User: What is the target, and where does the binder sit on it?

Advisor: It is a CpsD/CapB family tyrosine-protein kinase from Actinomycetota, possibly just one domain. The binder, a nanobody, sits on a patch of helices, loops and short strands that mixes hydrophobic and polar side chains. Both the structures and the effects on binding are computed, not measured.

User: Here are the sequences, each numbered sequentially, with no antibody scheme.

Target: MRGGRAKLPVLAGISGPVPGEGRPWALRREDFEQLVVLGDRLVGHSAVLVTGWGGHGRDLAIAVAATACSAGRRTVLLECDLARPRLAADLGLPQSPGLHEYLRWEATPAEVLQPLSLAGSAASGASEPLVCITAGRQGADPVTLFGLGSFSHMTAKLRGAYELVVLSGPDLGTEPASLEAVAPHADCVLAAISSAQRGGSDGRAVRNALSALPMAALGTVVVGE

Starting nanobody: QVQLVESGGGLVQAGGSLRLSCTASGYIPSSSFLAWYRQAPGKERELVAAISGEGITHYADSVKGRFTISRDNTKNTVSLQMDSLKPEDTAVYYCNANVFNRRTLLYDSFWGQGTQVTVSS

Computed backbone of the complex, before any changes:
């Protein structure tokens, strides 16, 4: 083995979403091109957990889901960051009902799955929408919700219905317990990082946080450059 | 299109039992989410019981222990056994199916016309 045990591979570098004058969120062509190559690594995985520092995990999760959808994979994006949910606002979707209500049997599948049209995906030929499930109402402990049998059941159903489930996970730095509760429901992990986090003490902190998860990370994506 | 038809409603004395049945006229995949709702006069429709394609059940607190939901995928039916009925259970009961549509990648929701259950004291 080479010295790769000291660092996680950097699989892509992206600038991050273009702030839309209007919504919906737009994927940059340069970011799409980087993420198409990453998508080849996701072949054979049905559920990917996307995390990161400082909100960058959410941006990466959206971009990965949009890219997979644009490449023709039937894809669902599930918001698992219940502490600071942002997908509804970022994507122009209803906040509720969503994951919270579904897990408590307060909403049906028909009520929580939302189609999303992605403006600026001119590089794609996708004929089907990206499907999203927002976090839903706040007010419950995320670790408790992710421990419900209904969560395992939901993720199994999504894996059967879609070719890729993208879990937009809790923050890697500030929500480790919630992240650990979600992780068993994914096949692999991607982490959004800054350039400073590629190495040194910042890079070690990222590697240490990821090593606490029950599966190895596929690698990292540098966001914001 | 899926059409759902409920049966088994009627008048029953308090403490009695009824069995509601719902049959679909079109294909319902075994993976579908099925439920019973009820609506009393002047009230909003409420979930009574639900059953997933894998057989996982959920019940409203007001009926837990008294009602049992079941499904028979070979007969394309969902049933609600209602025991120890109370006057408060009086309502129109509706069958609901949520069916995944592989073309839209969303769920289609289908509702029956309802069957009246009246529980007299």
């Amino acid at each position: 083995m080479r010295g790769g045990r000291a660092k996680l591979p950097v699989l892509a570098g992206i600038s991050g979403p273009v702030p839309g004058e209007g919504r919906p969120w737009a994927l940059r062509r340069e970011d799409f091109e980087q993420l198409v190559v990453l998508g080849d690594r996701l072949v054979g995985h049905s559920a990917v957990l996307v995390t990161g520092w400082g909100g960058h995990g959410r941006d990466l999760a959206i971009a990965v889901a949009a890219t997979a959808c644009s490449a023709g994979r039937r894809t669902v994006l599930l918001e698992c960051d219940l502490a600071r949910p942002r997908l509804a606002a970022d994507l122009g979707l209803p906040q509720s009902p969503g994951l919270h209500e579904y897990l408590r049997w307060e909403a049906t599948p028909a009520e929580v799955l939302q189609p999303l049209s992605l403006a600026g995906s001119a590089a794609s030929g996708a004929s089907e929408p990206l499907v999203c499930i927002t976090a839903g109402r706040q007010g419950a402990d995320p670790v408790t919700l992710f421990g419900l049998g209904s969560f395992s059941h939901m993720t199994a159903k999504l894996r059967g219905a879609y070719e890729l489930v993208v879990l937009s996970g809790p923050d890697l730095g500030t929500e480790p317990a919630s992240l650990e509760a979600v992780a068993p429901h994914a096949d692999c992990v991607l982490a959004a990082i800054s350039s400073a986090q590629r190495g040194g003490s910042d890079g070690r902190a990222v590697r240490n946080a990821l090593s606490a998860l029950p599966m190895a990370a596929l690698g990292t994506v540098v966001v914001g450059e | 299109q899926v059409q759902l038809v409920e049966s088994g409603g009627g008048l029953v004395q308090a403490g009695g039992s009824l069995r509601l049945s719902c049959t679909a006229s079109g294909y319902i995949p075994s993976s579908s989410f099925l439920a019973w709702y009820r609506q009393a006069p002047g009230k909003e429709r409420e979930l009574v019981a639900a059953i997933s394609g894998e057989g996982i059940t959920h019940y409203a607190d007001s009926v837990k222990g008294r009602f049992t939901i079941s499904r028979d995928n070979t007969k394309n039916t969902v049933s609600l056994q209602m025991d120890s009925l109370k006057p408060e259970d009086t309502a129109v009961y509706y069958c609901n199916a949520n069916v995944f549509n592989r073309r839209t990648l969303l769920y289609d929701s289908f509702w029956g016309q309802g069957t009246q259950v009246t529980v007299s004291s």

Each change is made in the nanobody and compared with the current lead, initially this sequence. What does Tyr107Phe in CDR3 do?

Advisor: It is predicted to bind far worse. Tyr107 rests against the target's Pro109, Ala110 and Leu113, whereas the variant has no reliable pose. Only a hydroxyl is removed, and those contacts don't explain why it would matter.

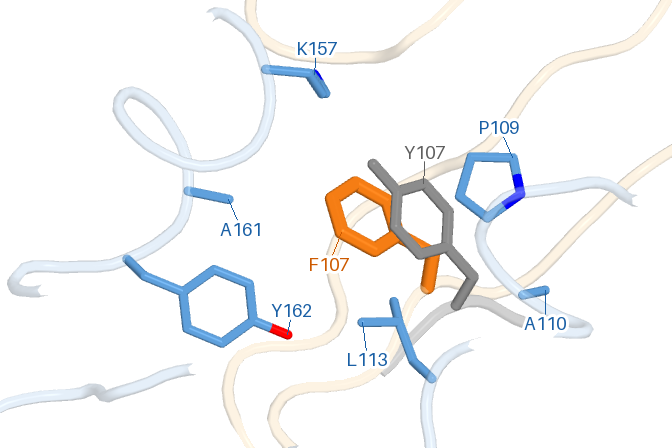
Tyr107Phe near the target's Pro109, Ala110 and Leu113, with the old side chain gray, the new one orange and target residues blue. Here and below, any dashes link polar atoms that lie close in one sampled model; the text counts only contacts that most of the models share.

User: And Arg102Pro, in the same loop?

Advisor: That is predicted to be very damaging. Arg102 has no consistent contact with the target, yet the variant fails to dock convincingly. Proline restricts the backbone and may distort CDR3.

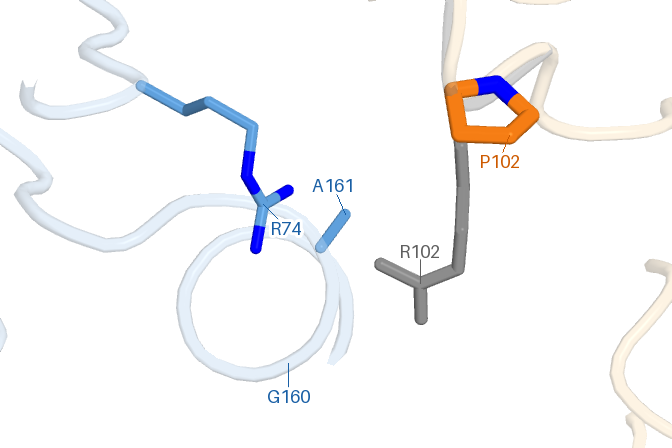
Arg102Pro with the target's Arg74, Gly160 and Ala161.

User: What about Ser109Ile?

Advisor: It comes out far behind in the prediction. This CDR3 serine only grazes the target's Ala110, and with isoleucine no dependable pose emerges. A bulkier, branched side chain might disturb the loop.

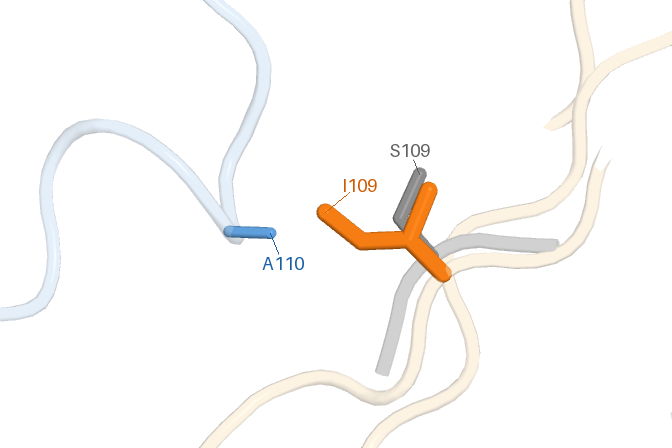
Ser109Ile with the target's Ala110.

User: How does Gly53Gln in CDR2 fare?

Advisor: It is expected to reduce affinity. Either residue merely brushes the target's Lys157, but contacts shift elsewhere. Binder Asn98 loses its hydrogen bond to target Thr108, and binder Phe33 leaves target Trp105 for Lys157. New hydrogen bonds, including one from binder His58 to Trp105, apparently don't compensate.

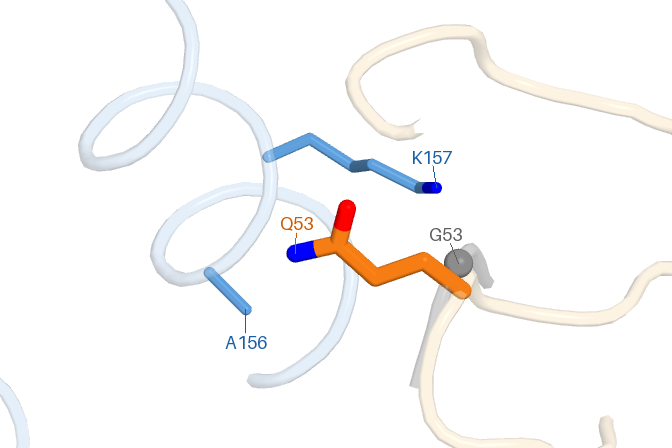
Gly53Gln with the target's Ala156 and Lys157, the old binder overlaid on the new pose.

User: What happens with Leu106Trp?

Advisor: The variant is predicted to bind much worse. Leu106 in CDR3 nestles against the target's hydrophobic Leu113, Pro115 and Val131. Tryptophan yields no trustworthy pose, perhaps because its ring is too large for that patch.

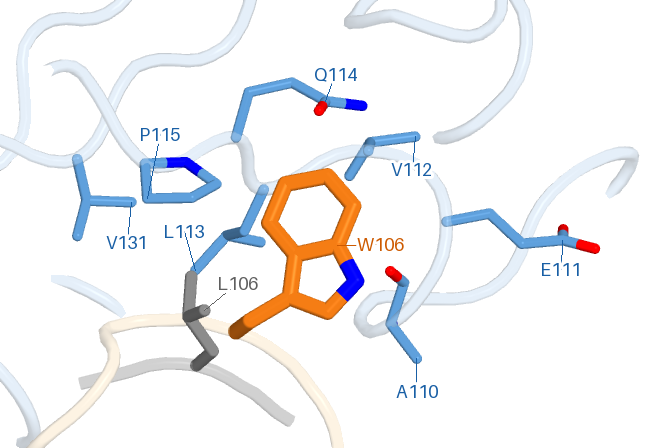
Leu106Trp near the target's Leu113, Pro115 and Val131, the variant overlaid on the earlier pose.

User: And Ser52Thr in CDR2?

Advisor: It falls behind in the prediction. Ser52 has no stable contact, while threonine touches the target's Trp105 and His153. The added contacts don't explain the loss.

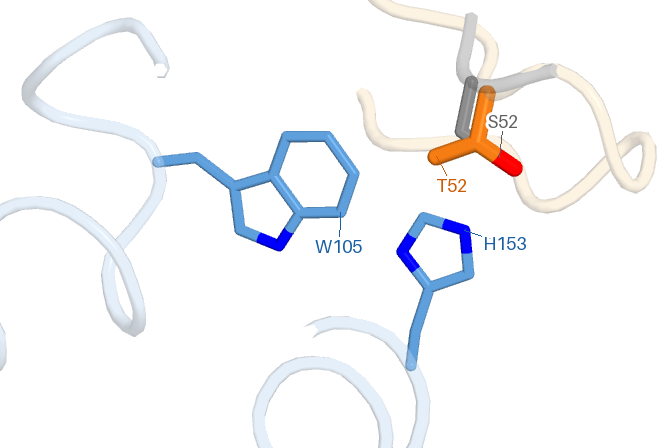
Ser52Thr with the target's Trp105 and His153.

User: What does Asn98Ser do?

Advisor: It is expected to reduce affinity sharply. Asn98 in CDR3 lies against the target's Thr108 and Pro109, and hydrogen-bonds to Thr108 and the backbone of Ala110. The variant has no reliable pose; serine is probably too short to bridge both partners.

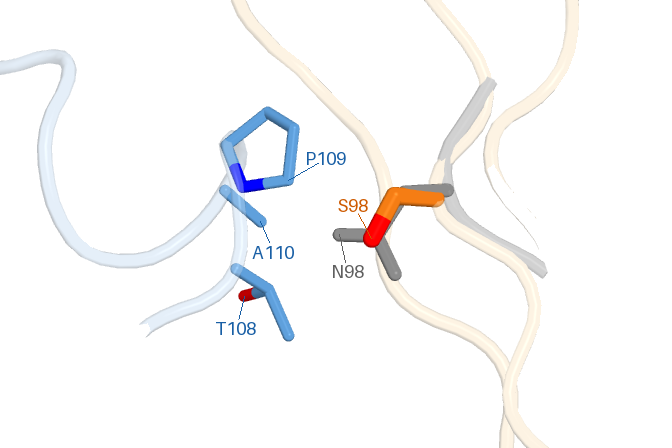
Asn98Ser with the target's Thr108, Pro109 and Ala110.

User: How about Leu106Thr?

Advisor: This is predicted to be severely damaging, with no convincing pose. Smaller and more polar, threonine probably cannot replace leucine against the target's Leu113, Pro115 and Val131. Together with the tryptophan result, that suggests a need for a medium-sized hydrophobic side chain.

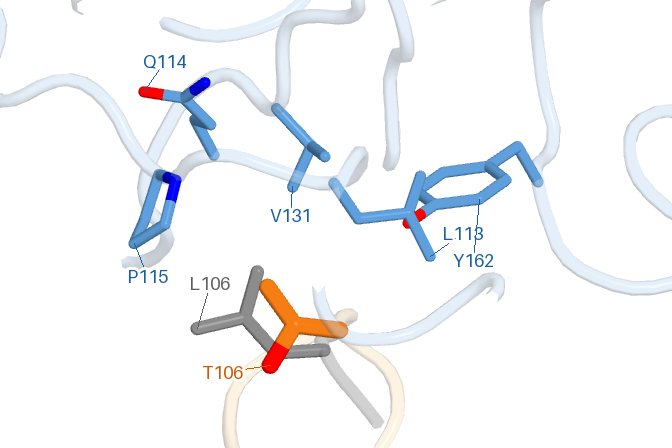
Leu106Thr near the target's Leu113, Pro115 and Val131.

User: What about Ile56Leu in CDR2?

Advisor: It is predicted to bind better and becomes the current lead. Isoleucine contacts the target's His153, while leucine reaches Trp105 as well. Branching farther from the backbone may let it fit against both rings.

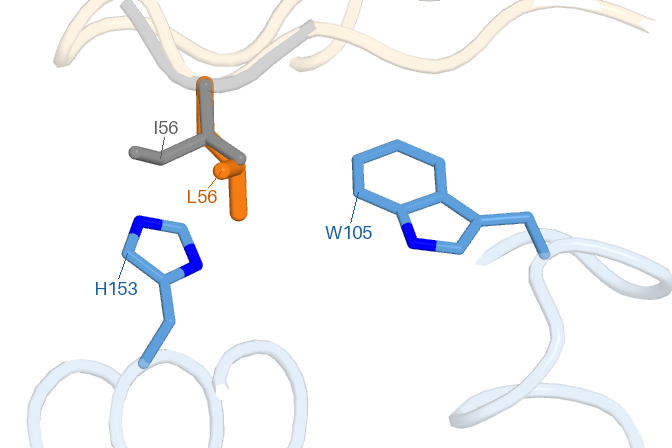
Ile56Leu with the target's Trp105 and His153.

User: And Leu105Ile with Tyr107Phe, both in CDR3?

Advisor: The pair comes out far behind the current lead in the prediction. Ile105 keeps leucine's backbone hydrogen bond to the target's Tyr162, but trades packing there for Pro129 and Val131. Phe107 adds target Ala161 to tyrosine's contacts.

Elsewhere, despite a new salt bridge, binder Asn98 loses target Thr108, binder Leu56 loses target Trp105, and binder Arg102 nears the like-charged target Arg74. Tyr107Phe alone is already predicted to be damaging, so the effect of Leu105Ile is unclear.

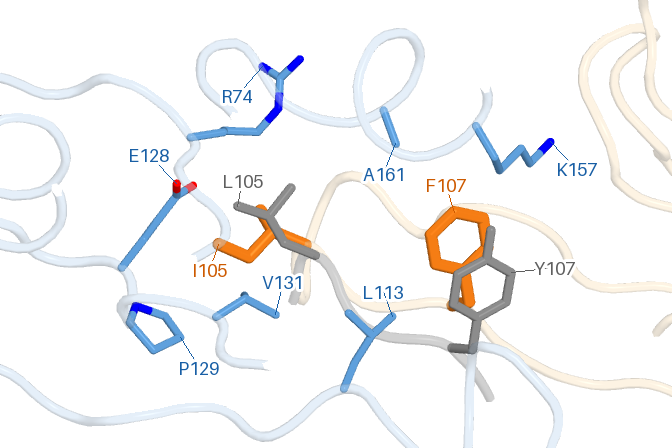
Leu105Ile and Tyr107Phe near the target's Arg74, Leu113, Pro129, Val131 and Ala161.

User: What does His58Ile in CDR2 do?

Advisor: A large drop in affinity is expected. His58 lies against the target's Trp105, and the variant finds no dependable pose. A flat ring may suit that tryptophan better than a branched aliphatic group does.

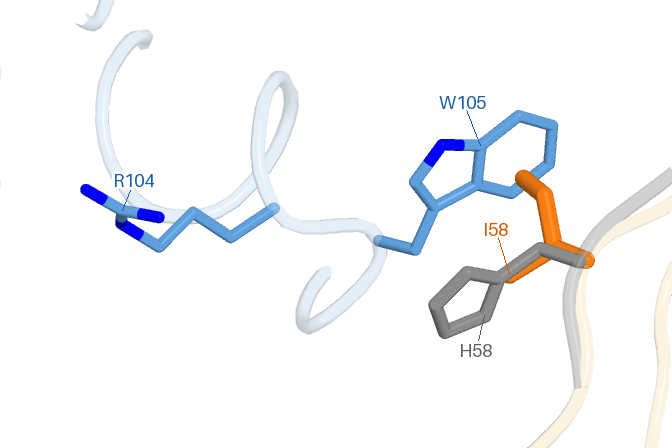
His58Ile with the target's Arg104 and Trp105, the variant overlaid on the earlier pose.

User: How about Phe33Glu in CDR1 together with His58Tyr?

Advisor: Together they are predicted to be advantageous, and the current lead now carries both alongside Leu56. The pose shifts. Phe33 touches the target's Trp105 and Pro109; glutamate keeps Trp105, hydrogen-bonds to His153 and forms a salt bridge with Lys157. Tyr58 extends histidine's Trp105 contact to the target's Gly149, Ser150 and His153.

Charge pairing and broader packing plausibly outweigh losses such as the hydrogen bond from binder Asn98 to target Thr108, but this variant cannot divide the credit.

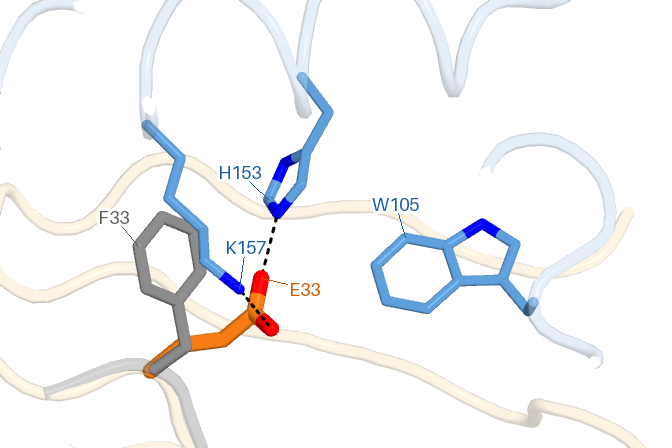
Phe33Glu with the target's Trp105, His153 and Lys157, the old binder overlaid on the new pose.

User: What about Tyr58Ser with Tyr107Phe?

Advisor: That combination is predicted to bind far worse. Ser58 retains only the target's Trp105, giving up Gly149, Ser150 and His153. Phe107 keeps tyrosine's contacts in this pose, target Pro109, Leu113 and Lys157, and adds Ala161. Either change could be responsible.

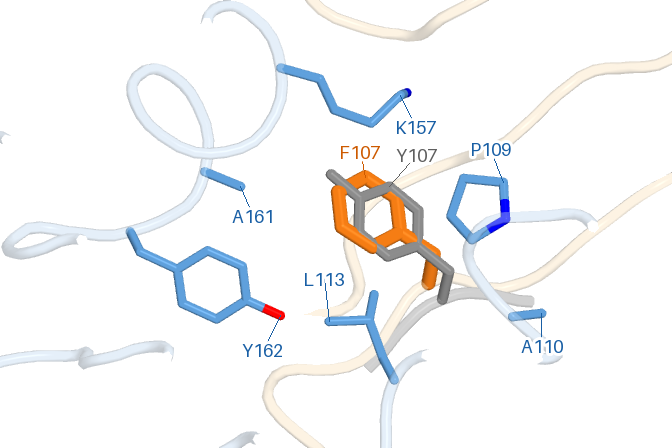
Tyr107Phe near the target's Pro109, Leu113, Lys157 and Ala161.

User: And Tyr58His alone?

Advisor: It lands far behind in the prediction. Histidine touches and hydrogen-bonds to the target's Trp105, but misses Gly149, Ser150 and His153. Since binder Glu33 remains, this isolates tyrosine's value in the current lead, probably through its longer reach.

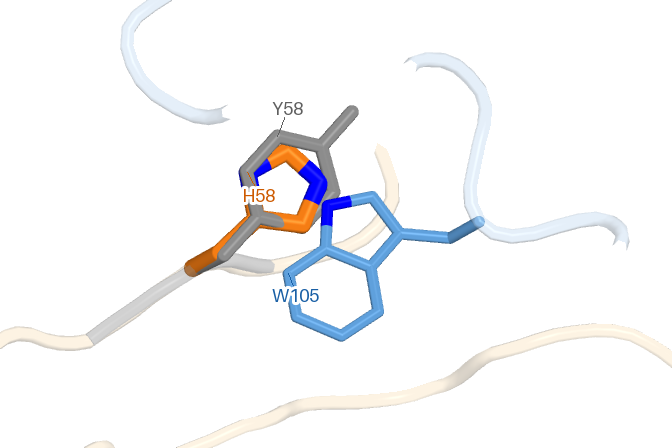
Tyr58His with the target's Trp105, the old binder overlaid on the new pose.

User: What happens with Tyr58Glu plus Leu106Ile?

Advisor: They are expected to reduce affinity greatly. Glu58 holds the target's Trp105, Gly149 and Ser150 but loses His153, while Ile106 holds Leu113 and Val131 but loses Pro115. Thinner packing at either position could account for it.

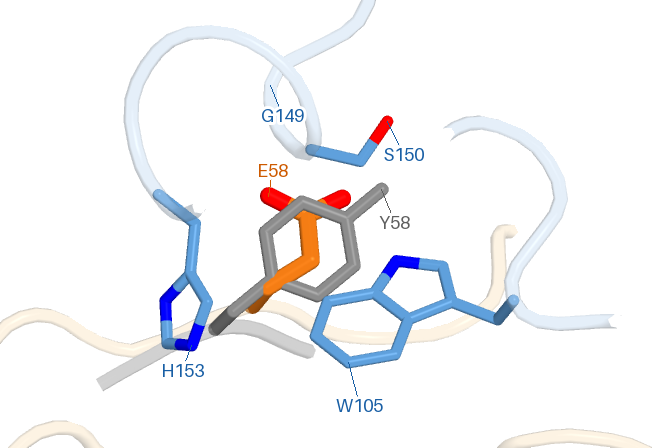
Tyr58Glu with the target's Trp105, Gly149, Ser150 and His153.

User: And Ser52Arg?

Advisor: It is expected to enhance affinity, and it joins the current lead. Serine only skims the target's His153. Arginine lies along the target's Tyr102, Trp105 and His153, and hydrogen-bonds to the backbone of Tyr102 and Ala107. Threonine also touches Trp105 and His153, in an earlier lead, so arginine's reach and hydrogen bonds are the likelier explanation.

The pose shifts too. Binder Glu33 gives up target Trp105 and its hydrogen bond to His153, gaining a hydrogen bond to Tyr102 and contact with Pro109.

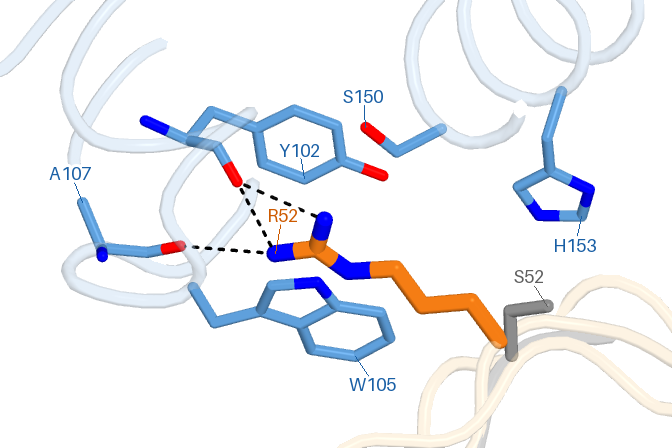
Ser52Arg near the target's Tyr102, Trp105, Ala107 and His153, the old binder overlaid on the new pose.

User: Which design is best overall?

Advisor: The one carrying Phe33Glu, Ser52Arg, Ile56Leu and His58Tyr. It is predicted to bind far better than the starting nanobody, with a confidently modelled interface.

Its sequence: QVQLVESGGGLVQAGGSLRLSCTASGYIPSSSELAWYRQAPGKERELVAAIRGEGLTYYADSVKGRFTISRDNTKNTVSLQMDSLKPEDTAVYYCNANVFNRRTLLYDSFWGQGTQVTVSS

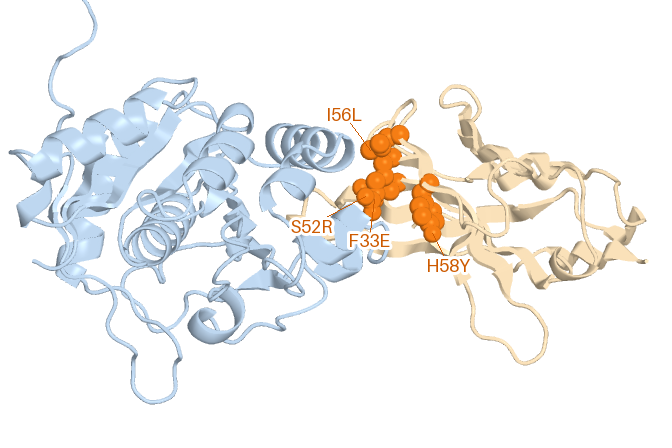
The whole final complex, with the target pale blue, the binder pale orange and side chains that differ from the start as orange spheres.

User: What does this target want from a binder?

Advisor: The predictions favor surrounding the target's Trp105 and His153 with CDR2 side chains: a long hydrogen-bond donor in Arg52, a hydrophobic Leu56 and an aromatic Tyr58. In the final pose, Leu56 covers target Gly149 and Ser150, while Tyr58 touches only Trp105. The binder's acidic Glu33 pairs with target Lys157, though its separate contribution is untested.

In CDR3, they favor keeping Asn98 for hydrogen bonds to target Thr108 and Ala110, Leu106 for the hydrophobic patch at target Leu113, Pro115 and Val131, and Tyr107 against target Pro109 and Leu113. Binder Phe100 and Leu105 add packing around target Tyr162.

They disfavor shortening binder Asn98, resizing Leu106, removing Tyr107's hydroxyl or replacing Tyr58 with smaller residues. Even where the binder makes little contact, they argue against Thr52, Gln53, Pro102 and Ile109.